Engineer: The target is superoxide dismutase, an enzyme that clears superoxide radicals.

Target sequence: MTVRTRSPPSCGQEPMTFTLPPLPYAYDALGQFMSKETLEFHHDKHHQAYVTNGNNALKGTEWEGKSLEEIVKGSFGKNPAVFNNAGQHYNHIHFWSWMKPNGGGTKLPGKLEKKINEDLGGFEKFKTDFQAAGVGQFGSGWCWLQVKNGKLEISKTPNGENPLVHGATPILGCDVWEHSYYIDYRNRRPDYLKAFVENLVNWEYVESLFDKA

Starting minibinder, 63 residues: VPPEETEINPKRLEMLLQAVAQTVAIPGLLEVMVDRYFPNATPEVKREALRRAEEEQRRVEAQ

Modelled complex:
Amino acid sequence: MTVRTRSPPSCGQEPMTFTLPPLPYAYDALGQFMSKETLEFHHDKHHQAYVTNGNNALKGTEWEGKSLEEIVKGSFGKNPAVFNNAGQHYNHIHFWSWMKPNGGGTKLPGKLEKKINEDLGGFEKFKTDFQAAGVGQFGSGWCWLQVKNGKLEISKTPNGENPLVHGATPILGCDVWEHSYYIDYRNRRPDYLKAFVENLVNWEYVESLFDKA
Amino acid sequence: VPPEETEINPKRLEMLLQAVAQTVAIPGLLEVMVDRYFPNATPEVKREALRRAEEEQRRVEAQ
């Protein structure tokens, strides 16, 4: 097995052994919008558990030696123990990079702004609809900005599922599992989603994923 | 609008318990999870779901 820890995994080419990537910022860097305590639980406990459990579930399966994206796509509907942990591992690898200190804001990269205008009806409508998707996700899950058939779409998925298994490429995701926001926001998922979109999103990373989609 | 649920849906309980098994213990968190999985349920159903969630959390911690 090969371990690669220097960058986010490349689509379809990364080593199969799951490892917990370090946060790309200090634990207190997201300030009032996502506390150090939240990151200590969410990254150090929850994401670490997906890594540990995912590696255990992969033993003896046909997915040993496959890339993370191949594992997610191949195990969906076939091996829940593999899929649930691989899906969450994939989602969280990107989640930490989808946020940054002093993120969000009112200015998008010009290419993304144009595409959001064309496909989603504008940045303000995007923000409203993305937040609505996250609020409306039944139980634990994720909401997404995704590319499908060359178009931007908003979607949502349960549990550890993501757009890869539905023929789409996620370029932004927000974790709405209760453990993502409970420490800072209690039951107020809408306040969490608003804070995420307005103050946390790393739009440069979103554009980098959009360019590859 | 569906009527208020007076019995636990077994499939939804299974989903809740699987999520609980993947969630570390934080005081008050299980109540929020119950409300997200049983939003239109009677207080009696929610209390039973919470009891089951607490049992599952203890089971996982004992492993």

Where does the binder sit?

Analyst: Its first two helices and their connecting loop cover a site of helices and loops, including target F41, H46, F138 to S140 and W177 to I183. Nothing here is measured; all structures and binding effects are computed predictions.

Engineer: Each candidate makes one substitution in the current lead, initially the starting design. Binder loop residue P39 rests against target F138. Characterise the outcome of P39I.

Analyst: Predicted binding is impaired. I39 finds no steady contact, and despite gains at target K45 and H46, binder I26 and P27 lose contacts with target Y182. Proline's rigidity may help position the binder.

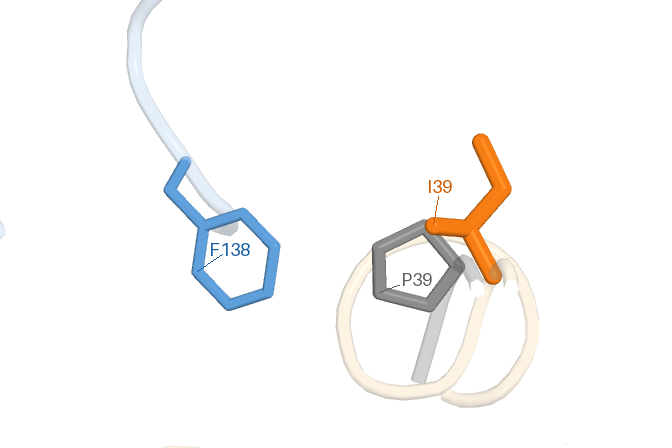
P39I beside target F138, with the old side chain gray, the new one orange and target residues blue. Only one of the repeated predictions is pictured each time, with dashes for its possible hydrogen bonds; the text goes by what most predictions agree on, which may be fewer bonds.

Engineer: Binder Y37, in helix 2, lies against target G139 and hydrogen-bonds to S140, including its backbone. How does binding shift, if at all, with Y37Q?

Analyst: It shifts far downward in the prediction, with no reliable pose. Glutamine is polar but may lack the necessary reach.

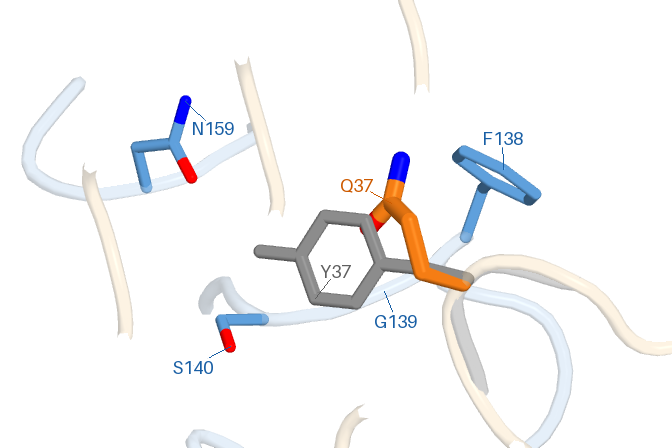
Y37Q overlaid on the lead's pose, near target F138, G139, S140 and N159.

Engineer: Binder loop residue T23 only grazes target H46, W177 and H179. Is T23F likely to strengthen binding?

Analyst: No, it is predicted to weaken it greatly. The placement becomes uncertain, perhaps because there is no room for a ring.

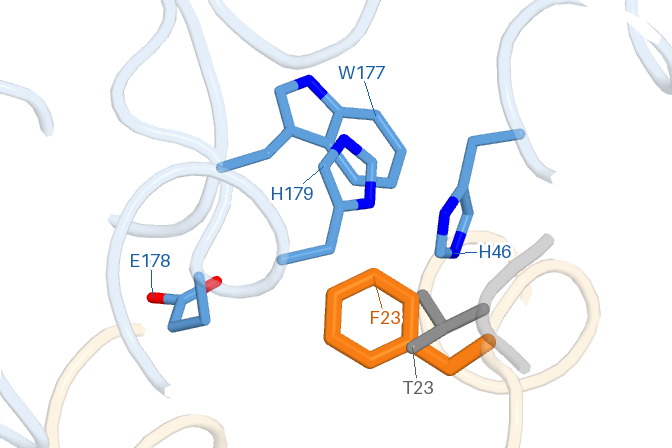
T23F near target H46, W177, E178 and H179.

Engineer: Back to binder Y37, against target G139 and S140. Following Y37R, how does the candidate compare with the current lead?

Analyst: It is predicted to bind better and becomes the current lead. R37 gives up the backbone bond but keeps the G139 contact and a hydrogen bond to S140. It adds a salt bridge with target E178, the likely source of the gain.

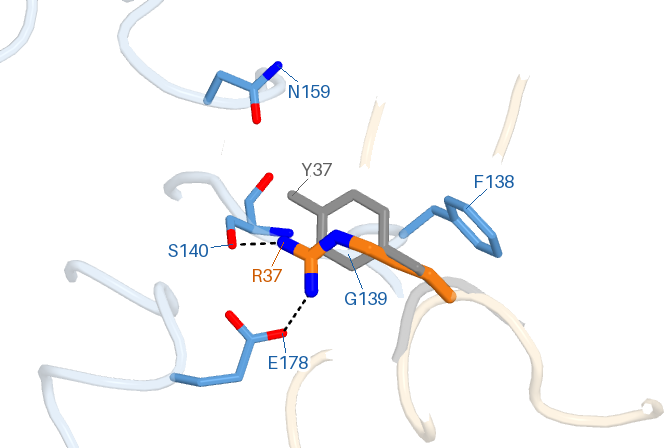
Y37R near target G139, S140 and E178.

Engineer: Binder R36, in helix 2, hydrogen-bonds to the backbone of target V135 and touches E178 and the like-charged R189. What is your best estimate for R36E?

Analyst: It weakens binding greatly, by this estimate. E36 forms a salt bridge with R189 but puts negative charge beside E178. The V135 bond goes, as does binder P27's bond to target Y182. Those costs apparently outweigh the new pairing.

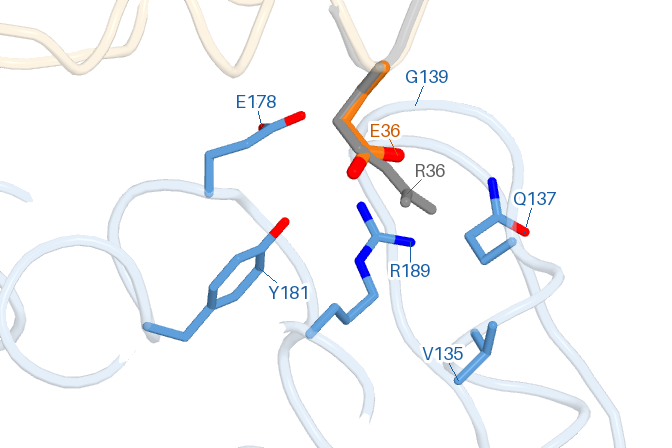
R36E near target V135, E178 and R189.

Engineer: Binder L29, in helix 2, nestles against target E178, H179 and Y182. Characterise the outcome of L29V.

Analyst: Modelled binding is severely impaired, and no convincing pose emerges. Valine is shorter and less comfortable in a helix, so it probably fills this spot poorly.

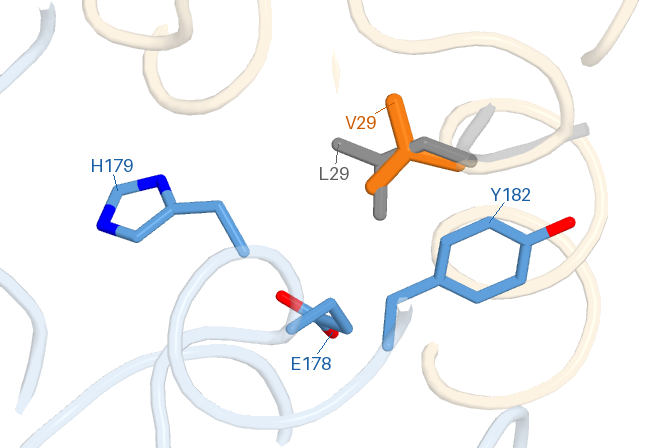
L29V overlaid on the lead's pose, near target E178, H179 and Y182.

Engineer: How does binding shift with L29R, replacing that same leucine?

Analyst: Predicted binding falls steeply, again without a dependable pose. Even with target E178 nearby, the spot seems to need leucine's nonpolar shape more than a charge.

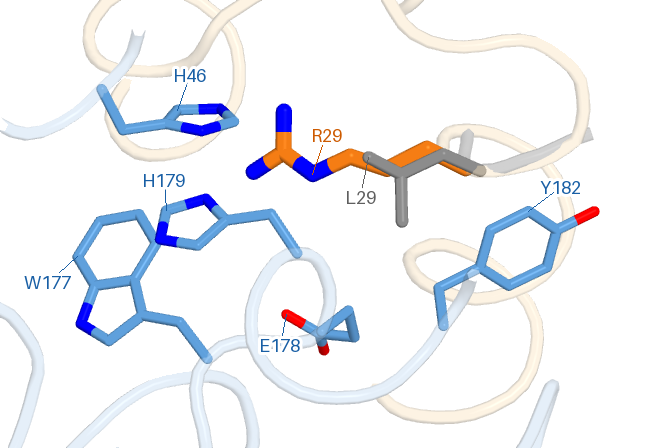
L29R overlaid on the lead's pose, near target W177, E178, H179 and Y182.

Engineer: Binder A19, in helix 1, sits against target W177. Is A19L likely to strengthen binding?

Analyst: No, the prediction is much weaker, with no settled pose. Alanine probably allows a close approach to the tryptophan that leucine obstructs.

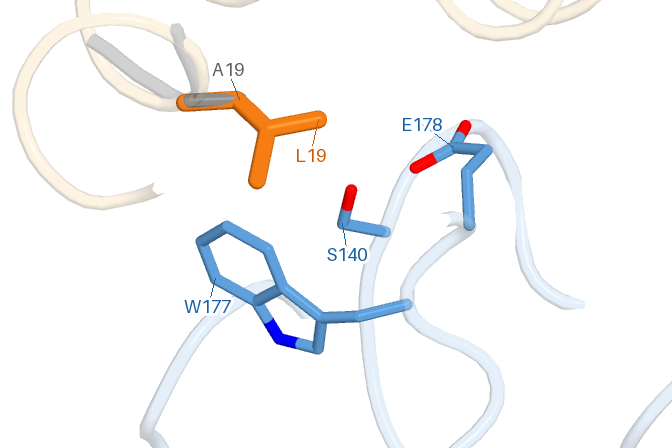
A19L overlaid on the lead's pose, near target S140, W177 and E178.

Engineer: Binder M33, in helix 2, leans on target E178. Following M33N, how does the candidate compare?

Analyst: It is predicted to bind far worse and cannot be placed reliably. Short, polar asparagine may sacrifice both packing and helix stability.

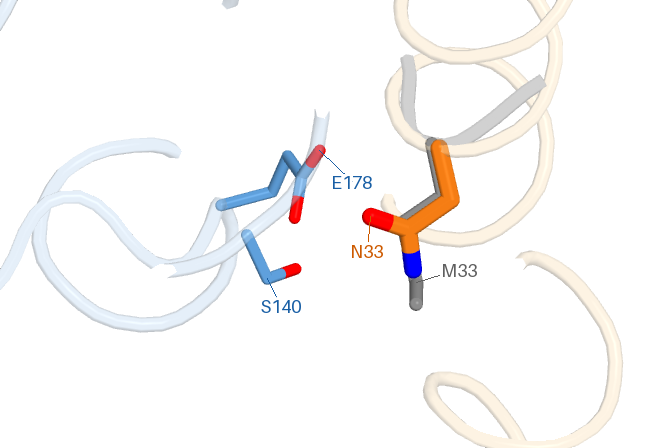
M33N overlaid on the lead's pose, near target S140 and E178.

Engineer: Binder R36 still contacts target V135, E178 and R189. What is your estimate for R36G?

Analyst: It weakens binding, by this estimate. G36 merely brushes target F138. Both substitutions here remove repulsion from R189 yet fare worse, suggesting that arginine's packing and hydrogen bonding repay that cost.

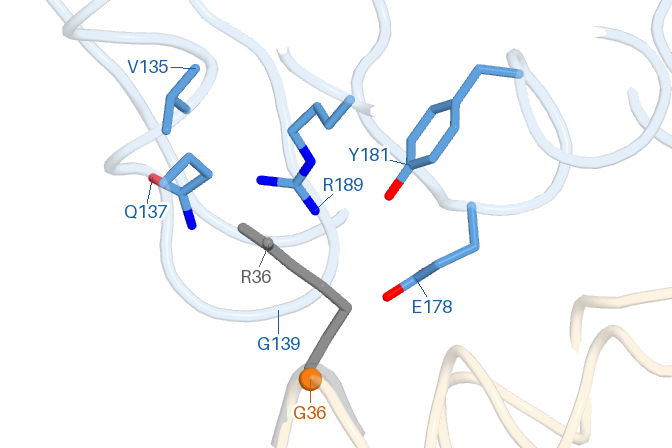
R36G near target V135, E178 and R189.

Engineer: Binder R37 engages target G139, S140 and E178. Characterise the outcome of R37V.

Analyst: Predicted binding is badly impaired, leaving no trustworthy pose. Valine's side chain can form neither the hydrogen bond nor the salt bridge, which probably explains the drop.

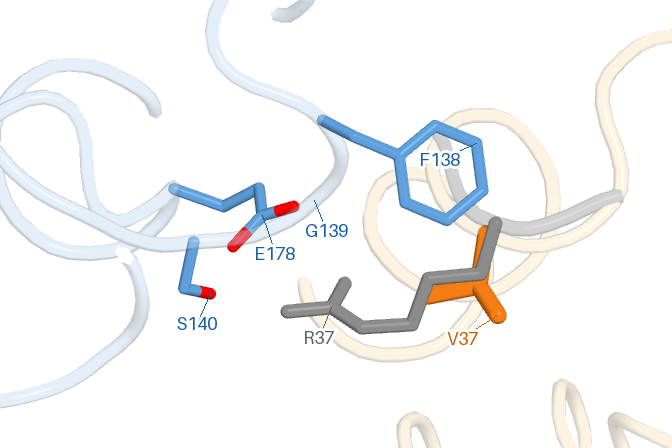
R37V overlaid on the lead's pose, near target G139, S140 and E178.

Engineer: Binder loop residue V24 touches target F41 and H46, and makes a backbone hydrogen bond with H46. How does binding shift with V24P?

Analyst: It shifts sharply downward in the model. P24 still touches H46 but loses the bond and F41, while binder R36 loses its packing against target E178. Proline lacks a backbone NH and restricts the loop; either could be responsible.

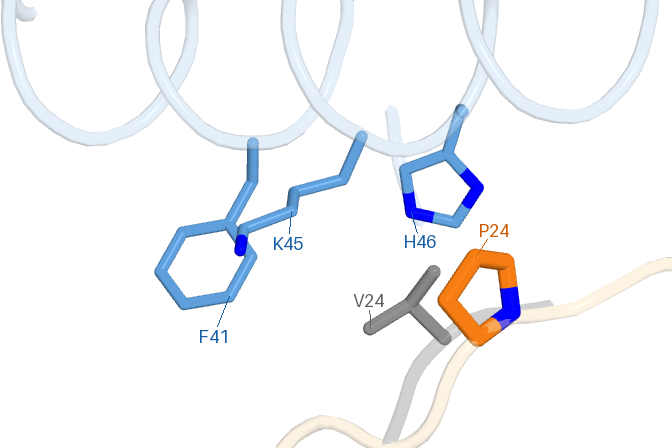
V24P near target F41, K45 and H46.

Engineer: Binder I26, in that loop, lies against target F41, Y182 and I183. Is I26Y likely to strengthen binding?

Analyst: Yes, the prediction improves, and this candidate becomes the current lead, retaining Y37R. Y26 keeps all three contacts, and also touches and hydrogen-bonds to target E37. The ring seems to suit the nonpolar patch while its hydroxyl reaches the acidic edge.

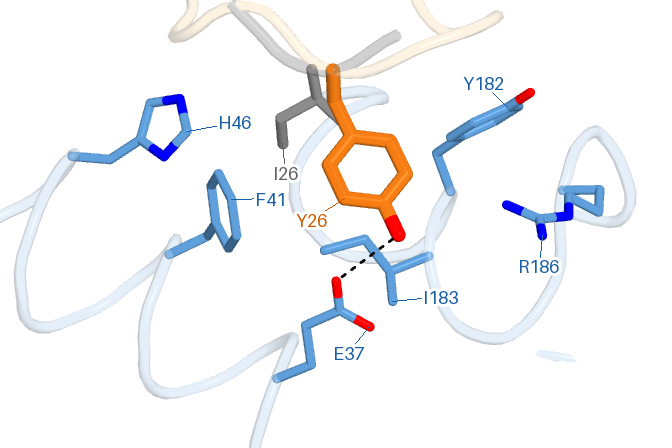
I26Y near target E37, F41, Y182 and I183.

Engineer: Following Y26R, which replaces that tyrosine against target E37, F41, Y182 and I183, how does the candidate compare?

Analyst: It is expected to bind far worse, with no clear pose. Arginine could in principle pair with the glutamate, but isoleucine and tyrosine both offer nonpolar bulk that this patch appears to need.

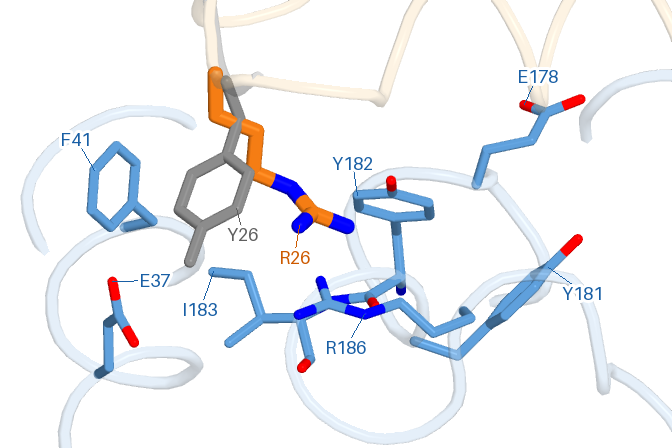
Y26R overlaid on the lead's pose, near target E37, F41, Y182 and I183.

Engineer: Binder R12, in helix 1, rests on target F138. What is your estimate for R12D?

Analyst: It roughly preserves binding, by this estimate, so the current lead stays. D12 has no lasting contact, and binder M15 moves from target F138 to P158 and N159. Binder Y26 loses its packing on target E37, and binder R36 a bond to the target Q137 backbone. The gains and losses may cancel.

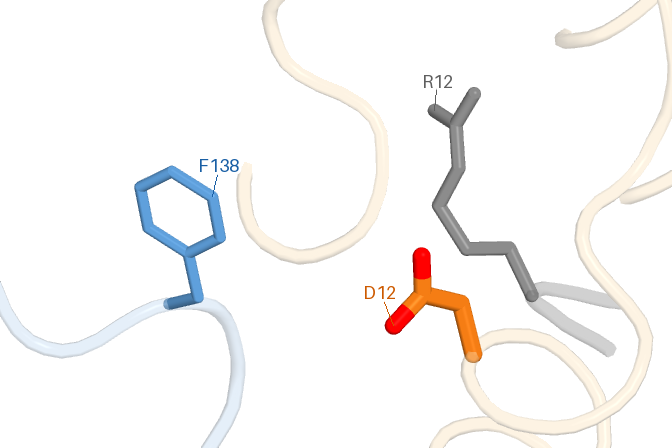
R12D beside target F138.

Engineer: Binder R37 still meets target G139, S140 and E178. Characterise the outcome of R37F.

Analyst: Computed binding is heavily impaired. F37 touches G139 and S140 without the hydrogen bond or salt bridge. The pose shifts, and binder V32 and R36 lose contacts with target E178 and Q137, respectively. Since tyrosine is tolerated here, the polar tip probably matters more than the ring.

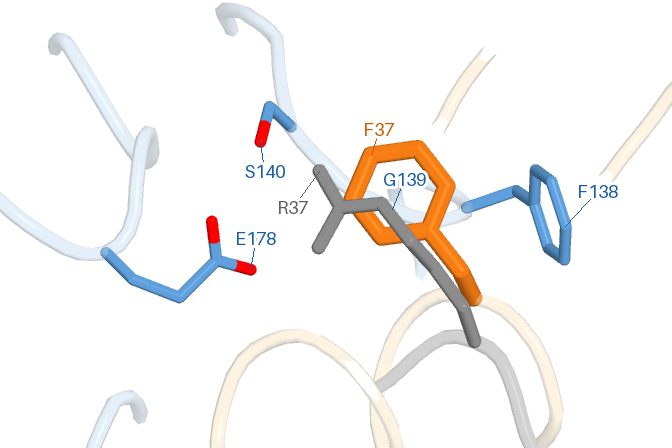
R37F near target G139, S140 and E178.

Engineer: Which design comes out best overall?

Analyst: The one carrying Y37R and I26Y. It is predicted to bind far better than the starting design, with a confidently modelled interface.

Final sequence: VPPEETEINPKRLEMLLQAVAQTVAYPGLLEVMVDRRFPNATPEVKREALRRAEEEQRRVEAQ

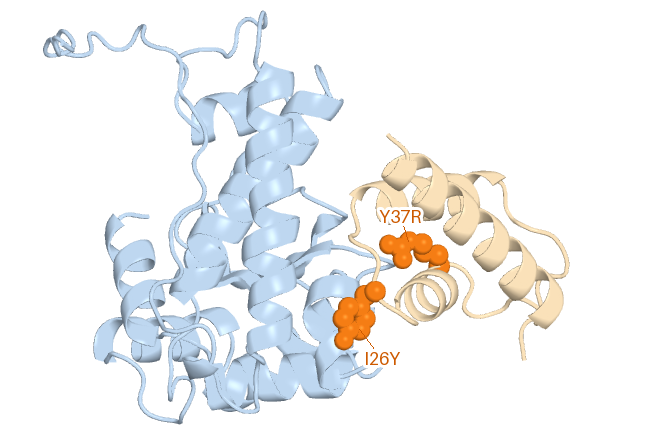
The final complex, with the target pale blue, the binder pale orange and the substituted side chains at 26 and 37 as orange spheres.

Engineer: What does this target want from a binder?

Analyst: In the binder's connecting loop, the predictions favor valine at 24, with its backbone bond to target H46, and tyrosine at 26, covering target F41, Y182 and I183 while reaching E37. The backbone at binder 27 and 28 bonds to target Y182.

Along helix 2, they favor leucine at 29 and methionine at 33 for packing around target E178. Arginine at 36 bonds to the target backbone at V135 and Q137, and arginine at 37 links target S140 and E178. Binder position 12 looks tolerant, while 39 does better as proline than isoleucine.

They argue against added bulk at binder 19 or 23, proline at 24, arginine at 26 or 29, and shorter side chains at 29, 33 or 36. At 37, avoid anything without both length and a polar tip. A nearby opposite charge is not enough to justify a substitution: the predicted gains come from adding a polar interaction while keeping the existing packing.